# Changing a minibinder at a helical surface of glutaredoxin

The binder covers a helical patch of glutaredoxin where an exposed phenylalanine, an alanine and a leucine lie beside a histidine, bordered by positively charged lysines and an arginine.

Target sequence: MITIYTIPNCDGCRHAIALCKFKHVPYTVIELQSQTDIDQLHQKLGGNRNIRVPLAMHGDTYIGHLPELKKWVDEQTYK

Starting binder, 67 residues: SPPPMSIPELVELYALALKDGDKETMEDITQYIGENISPEDFKKEKKKAKKPKIIKAYDIIEKELGI

Here is the predicted structure of the unmutated complex.
Amino acid sequence: MITIYTIPNCDGCRHAIALCKFKHVPYTVIELQSQTDIDQLHQKLGGNRNIRVPLAMHGDTYIGHLPELKKWVDEQTYK
Amino acid sequence: SPPPMSIPELVELYALALKDGDKETMEDITQYIGENISPEDFKKEKKKAKKPKIIKAYDIIEKELGI
Repeated sequence: MITIYTIPNCDGCRHAIALCKFKHVPYTVIELQSQTDIDQLHQKLGGNRNIRVPLAMHGDTYIGHLPELKKWVDEQTYK
Repeated sequence: SPPPMSIPELVELYALALKDGDKETMEDITQYIGENISPEDFKKEKKKAKKPKIIKAYDIIEKELGI
């Protein structure tokens, strides 16, 4: 299960979602709506990363941003 | 499983793939549209498009499909 963290009005976020939809990758979306949401995500990632969207996780494993998600998705289609 | 992608979602992904030089994704989207979406429905959604990048993507897809 891919989790995509987003904000409103984010072109990159829509790209990440559309990529998962088109490639039939199971995904869910978590929209960051407050500083509390951002702080909780920052803590989940160990506090060593600046939070920038779109941000993708596979379960509890950090994937990264849009280029890293595309690479991850492409690798799944060859398995 | 997720619901099927709408025409605007497919065209937006096409536009983003075009920007990134992702020709494989572009070809896959064009094939999907040609196989699953009527020209009438595609043109109806095109009339709603306002962003130049989106309109360009519609135009390219129409040319590739001969519609």

All structures and binding outcomes here come from computation, and none is measured.

At the start, binder M5, L10, L13, D28, I29 and Y32 gather around target F22, and binder L16 rests on target H15. Binder E9, E12, D22 and D28 form salt bridges with target K21, R14, K70 and K23, respectively. Each mutant is made from the working design, meaning the best binder so far, and compared with it.

## L to M at position 10, D to F at position 28

Is this mutant predicted to be the better binder?

Result: No, it is predicted to be worse. Binder L10 and D28 both touch target F22 beforehand, and D28 also pairs with target K23. The mutant cannot be placed reliably. Phenylalanine cannot keep that salt bridge, but either change could be responsible.

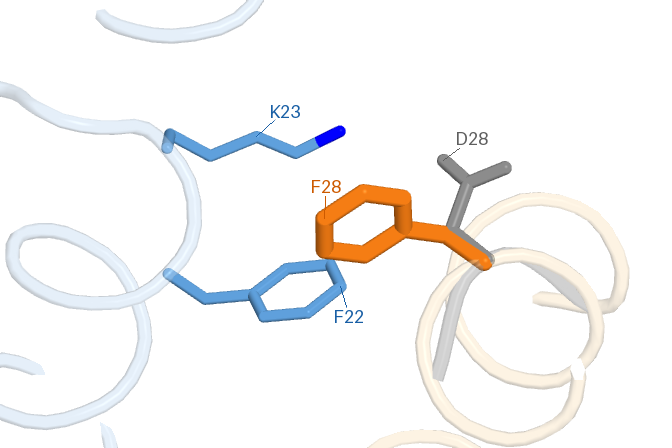
D to F at position 28, overlaid on the earlier pose near target F22 and K23, with the old side chain gray, the new one orange and target residues blue. These views use one predicted model apiece and draw its polar contacts as dashes; the text goes by what most predictions agree on, which may be fewer bonds.

## E to K at position 12, D to E at position 28

Is this mutant expected to retain less affinity than the working design?

Result: Yes, it is expected to retain less. Its pose is uncertain. Binder E12 originally pairs with target R14, so lysine plausibly turns attraction into repulsion. Position 28 keeps its charge, though its extra length may also matter.

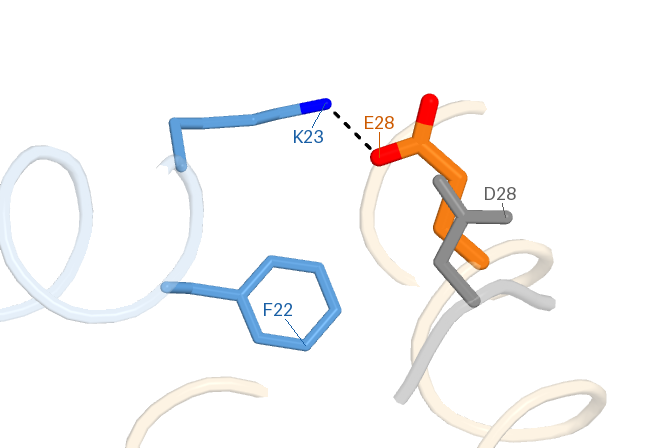
D to E at position 28, with target F22 and K23.

## L to K at position 13, I to L at position 29

Is this mutant a predicted improvement on the working design?

Result: No, it is a large predicted step backward. Binder L13 lies on target A18, L19 and F22, and binder I29 also meets F22. No dependable pose emerges afterward. Burying a charge on this nonpolar patch is a likely cost, although the changes are not separated.

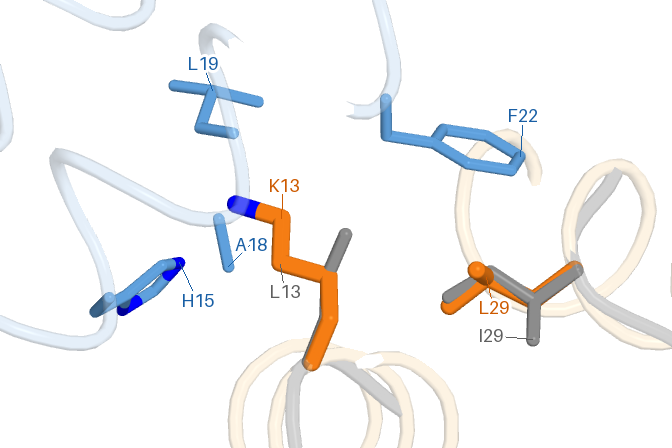
L to K at position 13 and I to L at position 29, overlaid on the earlier pose near target H15, A18, L19 and F22.

## E to D at position 9

Is this mutant predicted to bind better?

Result: No, it is predicted to bind worse. Binder E9 forms a salt bridge with target K21. Aspartate has the same charge but is one carbon shorter, so it may fall short of the lysine. The mutant's placement is too doubtful to confirm this.

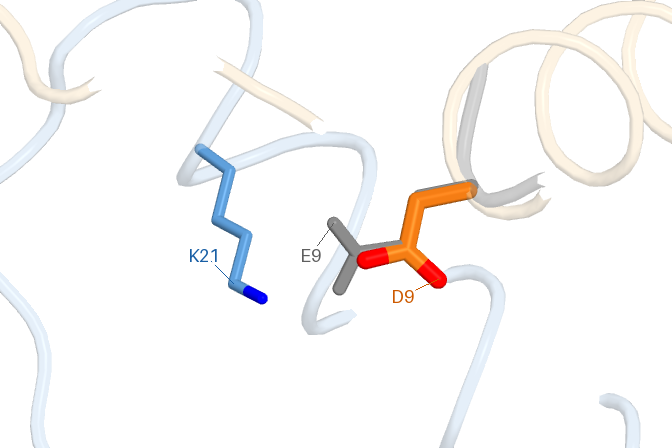
E to D at position 9, overlaid on the earlier pose near target K21.

## D to I at position 28

Does this mutant retain less predicted affinity than the working design?

Result: Yes, its predicted affinity is lower. Binder D28 both touches target F22 and pairs with target K23, while the mutant has no trustworthy pose. Isoleucine offers only nonpolar contact, which suggests that the charge is useful here.

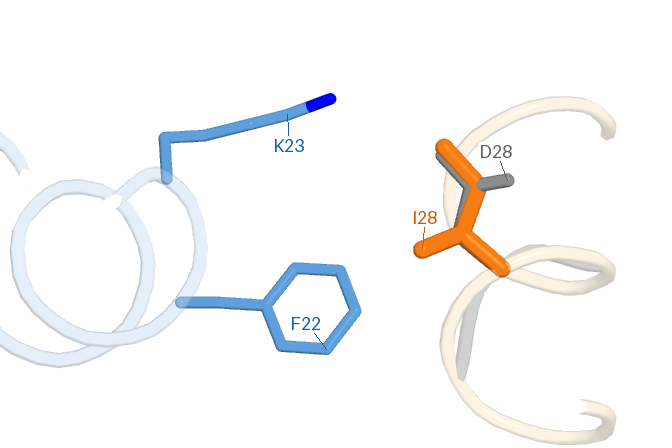
D to I at position 28, overlaid on the earlier pose near target F22 and K23.

## E to D at position 12, A to N at position 17

Is this mutant expected to improve on the working design?

Result: Yes, it is a predicted improvement, and both changes carry forward. Binder D12 keeps the salt bridge with target R14. Where alanine has no steady contact, binder N17 hydrogen bonds to target H15, and binder T25 now touches target F22. The new polar bond is an appealing explanation, but the credit belongs to the pair.

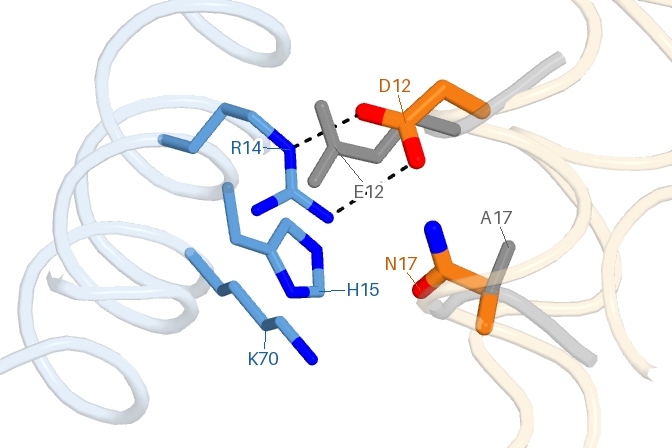
E to D at position 12 and A to N at position 17, with target R14, H15 and K70.

## L to R at position 10

Is this mutant predicted to be the stronger binder?

Result: No, it is predicted to be far weaker. Binder L10 sits against the ring of target F22, and with arginine there is no reliable pose. A long, charged side chain probably fits poorly in this nonpolar cluster.

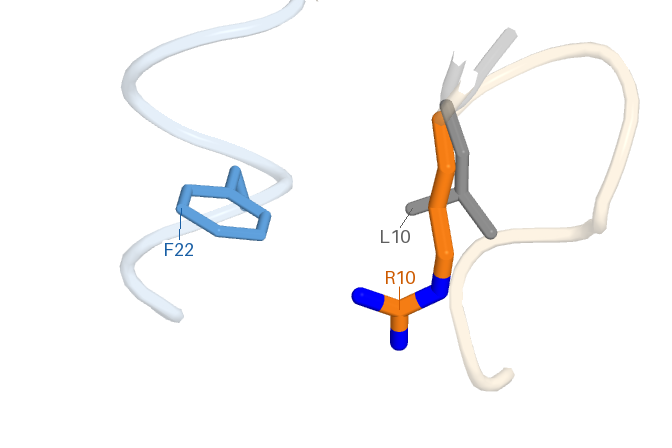
L to R at position 10, with target F22.

## I to V at position 29

Is this mutant expected to hold less affinity than the working design?

Result: No, it is expected to hold more, and V29 joins the working design. Valine is one carbon smaller and still touches target F22. Binder E24 gains a salt bridge with target K70 and replaces binder D22 near the like-charged target D74, while binder T25 leaves F22. The smaller side chain may let the second helix settle more favorably.

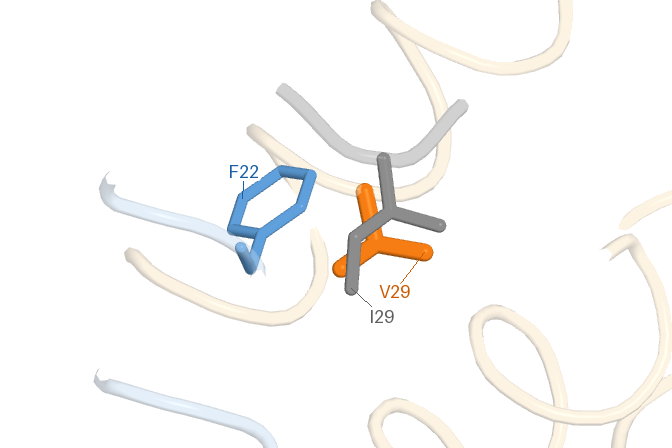
I to V at position 29, with target F22.

## L to F at position 16, D to E at position 28

Does this mutant improve predicted binding?

Result: No, it is a predicted step backward. Binder L16 lies on target R14 and H15, whereas F16 reaches target D11, G12, H15 and L66. Binder E28 keeps the contacts of D28, but binder N17 loses its hydrogen bond to H15. The ring may gain its wider reach at that bond's expense.

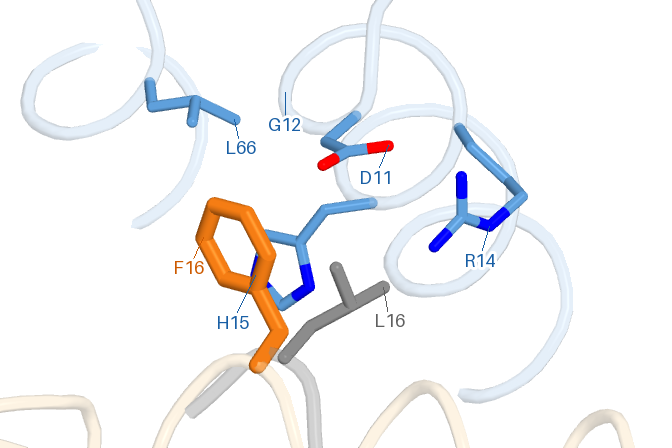
L to F at position 16, with target D11, G12, R14, H15 and L66.

## L to F at position 16, K to D at position 51

Is this mutant predicted to be the better binder?

Result: No, it is predicted to be far worse. Binder F16 trades target R14 for D11 and G12 while staying on H15. Position 51 has no steady target contact in either form. Binder N17 and E24 lose their bonds to target H15 and K70, and binder D22 nears the like-charged target D74, all of which could contribute.

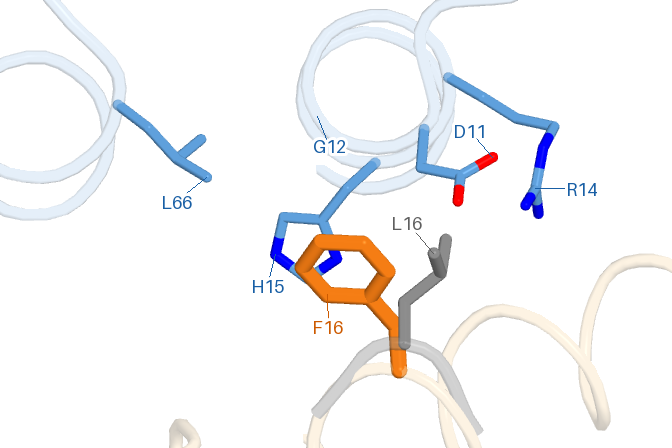
L to F at position 16, beside target D11, G12, R14, H15 and L66.

## L to F at position 16

Is this single mutant expected to retain less affinity?

Result: Yes, it is expected to retain far less. Binder F16 leaves target R14 and meets G12, H15 and L66. Again binder N17 and E24 lose their partners, and binder D22 approaches target D74. The ring alone is enough to do the damage, perhaps by displacing these polar contacts.

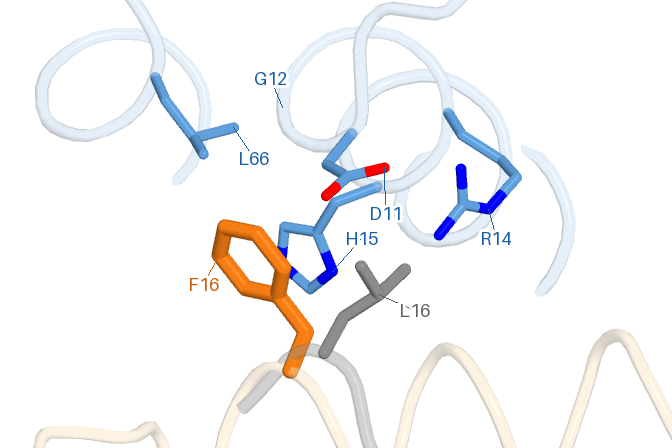
L to F at position 16, near target D11, G12, R14, H15 and L66.

## P to Y at position 4, V to Y at position 29

Is this mutant a predicted improvement?

Result: No, it is a large predicted setback. Binder P4 only grazes target K21, while binder V29 rests on target F22. The mutant has no convincing pose. Tyrosine may crowd a spot where valine outperforms isoleucine, though losing the proline could also matter.

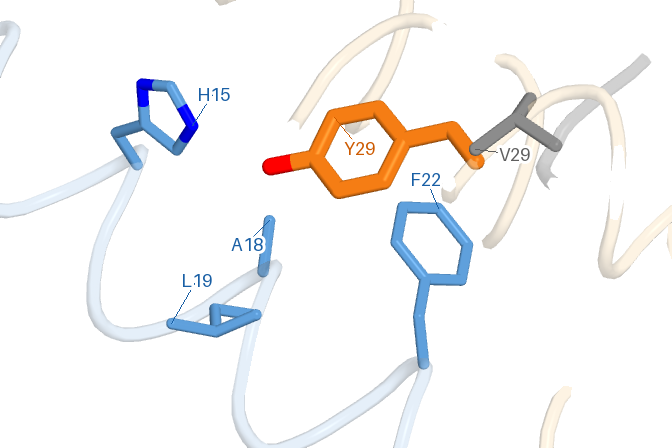
V to Y at position 29, with target H15, A18, L19 and F22.

## L to F at position 16, D to E at position 59

Is this mutant predicted to bind better than the working design?

Result: No, it is predicted to bind far worse. Position 59 makes no lasting target contact with either acid. Binder F16 leaves target R14 and spreads over D11, G12, H15 and L66, and binder N17 and E24 lose their bonds once more. The resemblance to the single mutant points to F16.

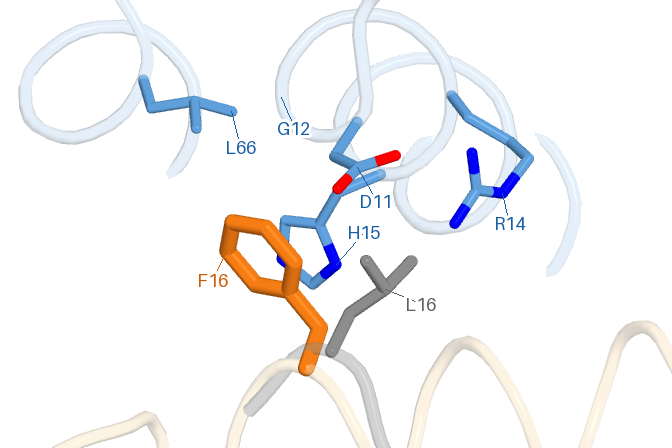
L to F at position 16, shown with target D11, G12, R14, H15 and L66.

## M to W at position 5, E to L at position 24

Does this mutant retain less computed affinity?

Result: Yes, its computed affinity is far lower. Binder M5 lies against target K21 and F22, and binder E24 pairs with target K70. Rigid tryptophan may not fit where flexible methionine does, and leucine cannot form a salt bridge. Without a reliable pose, both explanations remain tentative.

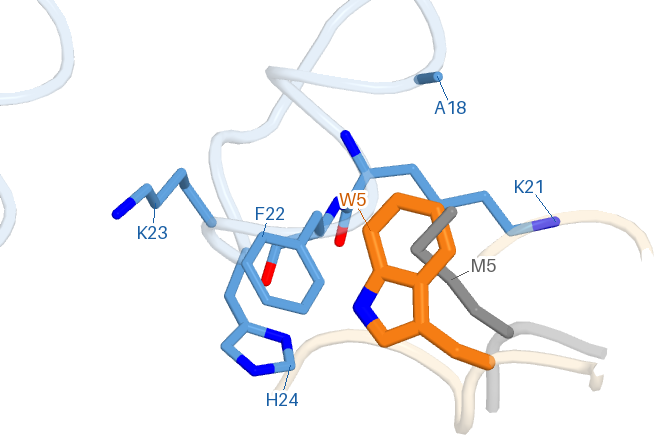
M to W at position 5, overlaid on the earlier pose near target A18, K21, F22, K23 and H24.

## D to S at position 22, E to R at position 24

Is this mutant expected to improve binding?

Result: No, it is a large predicted step backward. Binder D22 and E24 both pair with target K70 beforehand, and the mutant's placement is uncertain. Arginine might suit nearby target D74, but removing two acids and adding a positive charge probably costs more at K70.

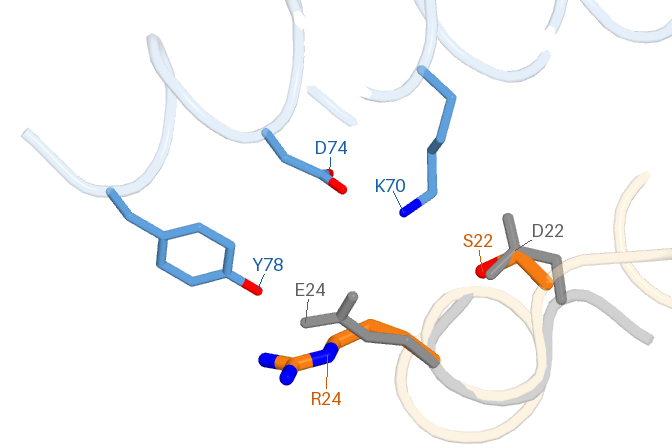
D to S at position 22 and E to R at position 24, overlaid on the earlier pose near target K70, D74 and Y78.

## P to Q at position 3, L to V at position 13

Is this mutant predicted to be the stronger binder?

Result: No, it is predicted to be far weaker. The binder shifts: position 13 moves from target A18 and F22 to R14, H15 and A18, and position 3 lets go of target H24. Binder E9 loses target K21, and new contacts, such as binder P2 on target Y27, apparently fail to compensate. Valine may be too short to hold F22, although its effect is not isolated.

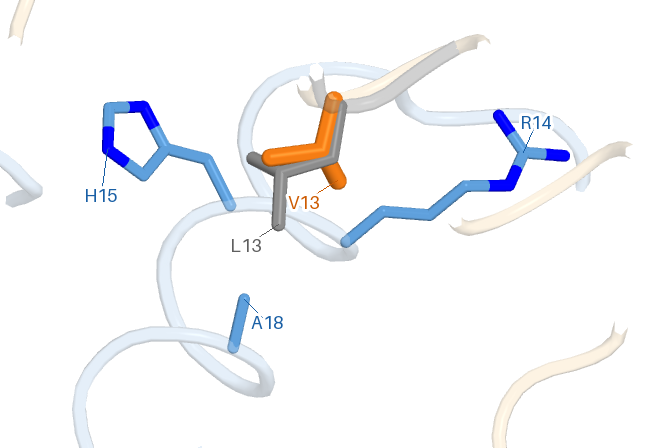
L to V at position 13, with the old binder overlaid on the new pose near target R14, H15 and A18.

## L to F at position 13, L to K at position 18

Is this mutant expected to retain less affinity than the working design?

Result: No, it is expected to hold more, and both changes carry forward. Binder F13 adds target H15 and L19 to leucine's contacts with A18 and F22. Position 18 has no steady contact before or after. Target K70 loses binder E24 but gains a hydrogen bond from binder N17 and a salt bridge from binder D20. The ring plausibly fills the patch better, though K18 may help indirectly.

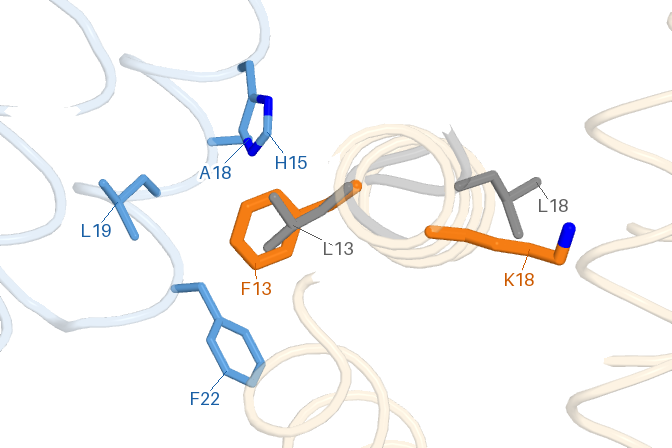
L to F at position 13 and L to K at position 18, with target H15, A18, L19 and F22.

## F to G at position 13, D to T at position 28

Is this mutant a predicted improvement on the working design?

Result: No, it is a large predicted setback. No reliable pose remains. Glycine removes the ring covering target H15, A18, L19 and F22 and tends to loosen helices, while threonine gives up the charge that pairs with target K23. Both losses may contribute.

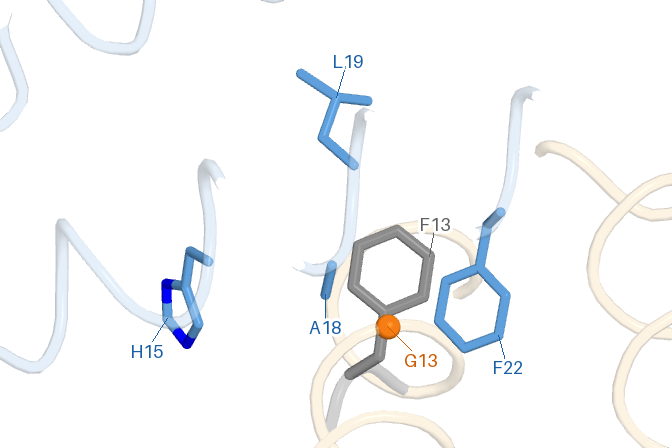
F to G at position 13, with target H15, A18, L19 and F22.

## D to Q at position 12, D to E at position 20

Is this mutant predicted to be the better binder?

Result: No, it is predicted to be far worse. Binder D12 pairs with target R14, which neutral Q12 only brushes. Position 20 exchanges its salt bridge with target K70 for contact with target H15, and binder N17 also loses K70. Weakening two polar anchors together probably explains the drop.

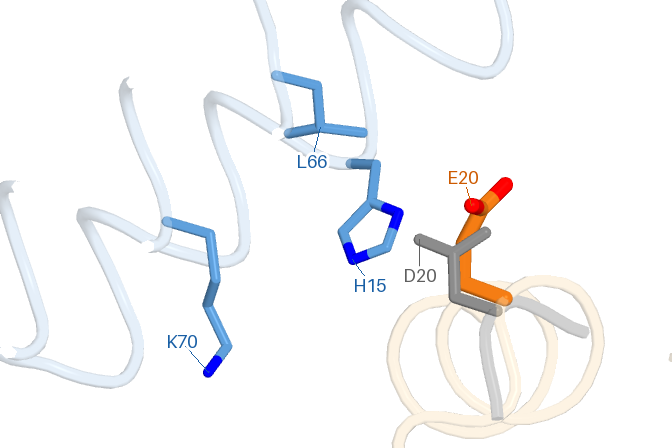
D to E at position 20, with target H15, L66 and K70.

## The final design and what this target wants

The best design overall is predicted to bind far better than the start, with a confidently modelled interface. It carries E to D at position 12, L to F at position 13, A to N at position 17, L to K at position 18 and I to V at position 29.

Final sequence: SPPPMSIPELVDFYALNKKDGDKETMEDVTQYIGENISPEDFKKEKKKAKKPKIIKAYDIIEKELGI

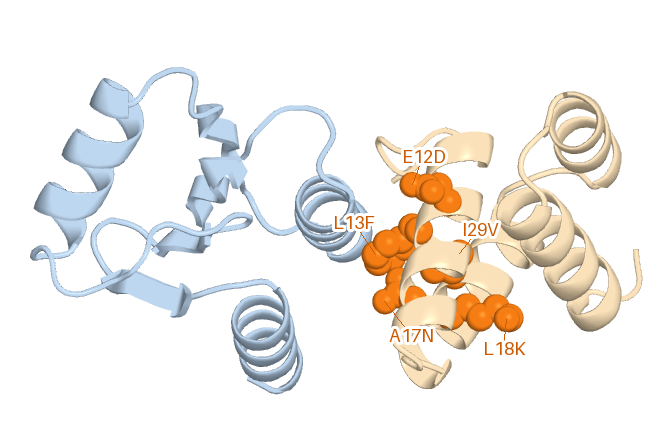
The whole final complex, with the target pale blue, the binder pale orange and side chains that differ from the start as orange spheres.

The predictions favor a largely nonpolar cradle for target F22, built from binder M5, L10, F13, V29 and Y32. Size preferences are local: the best design has an aromatic ring at position 13, a small branched side chain at 29, and leucine at 16 against target R14 and H15.

Around this core, they favor acids facing the target's positive charges: binder E9 with target K21, D12 with R14, D28 with K23, and D20 and D22 with K70. Binder N17 adds hydrogen bonds to target H15 and K70.

Single changes argue against a shorter acid at position 9, arginine at 10, phenylalanine at 16 and isoleucine at 28. Less certainly, paired changes argue against small or charged side chains at 13, bulky rings at 5 and 29, and removing the acids that face target R14 and K70.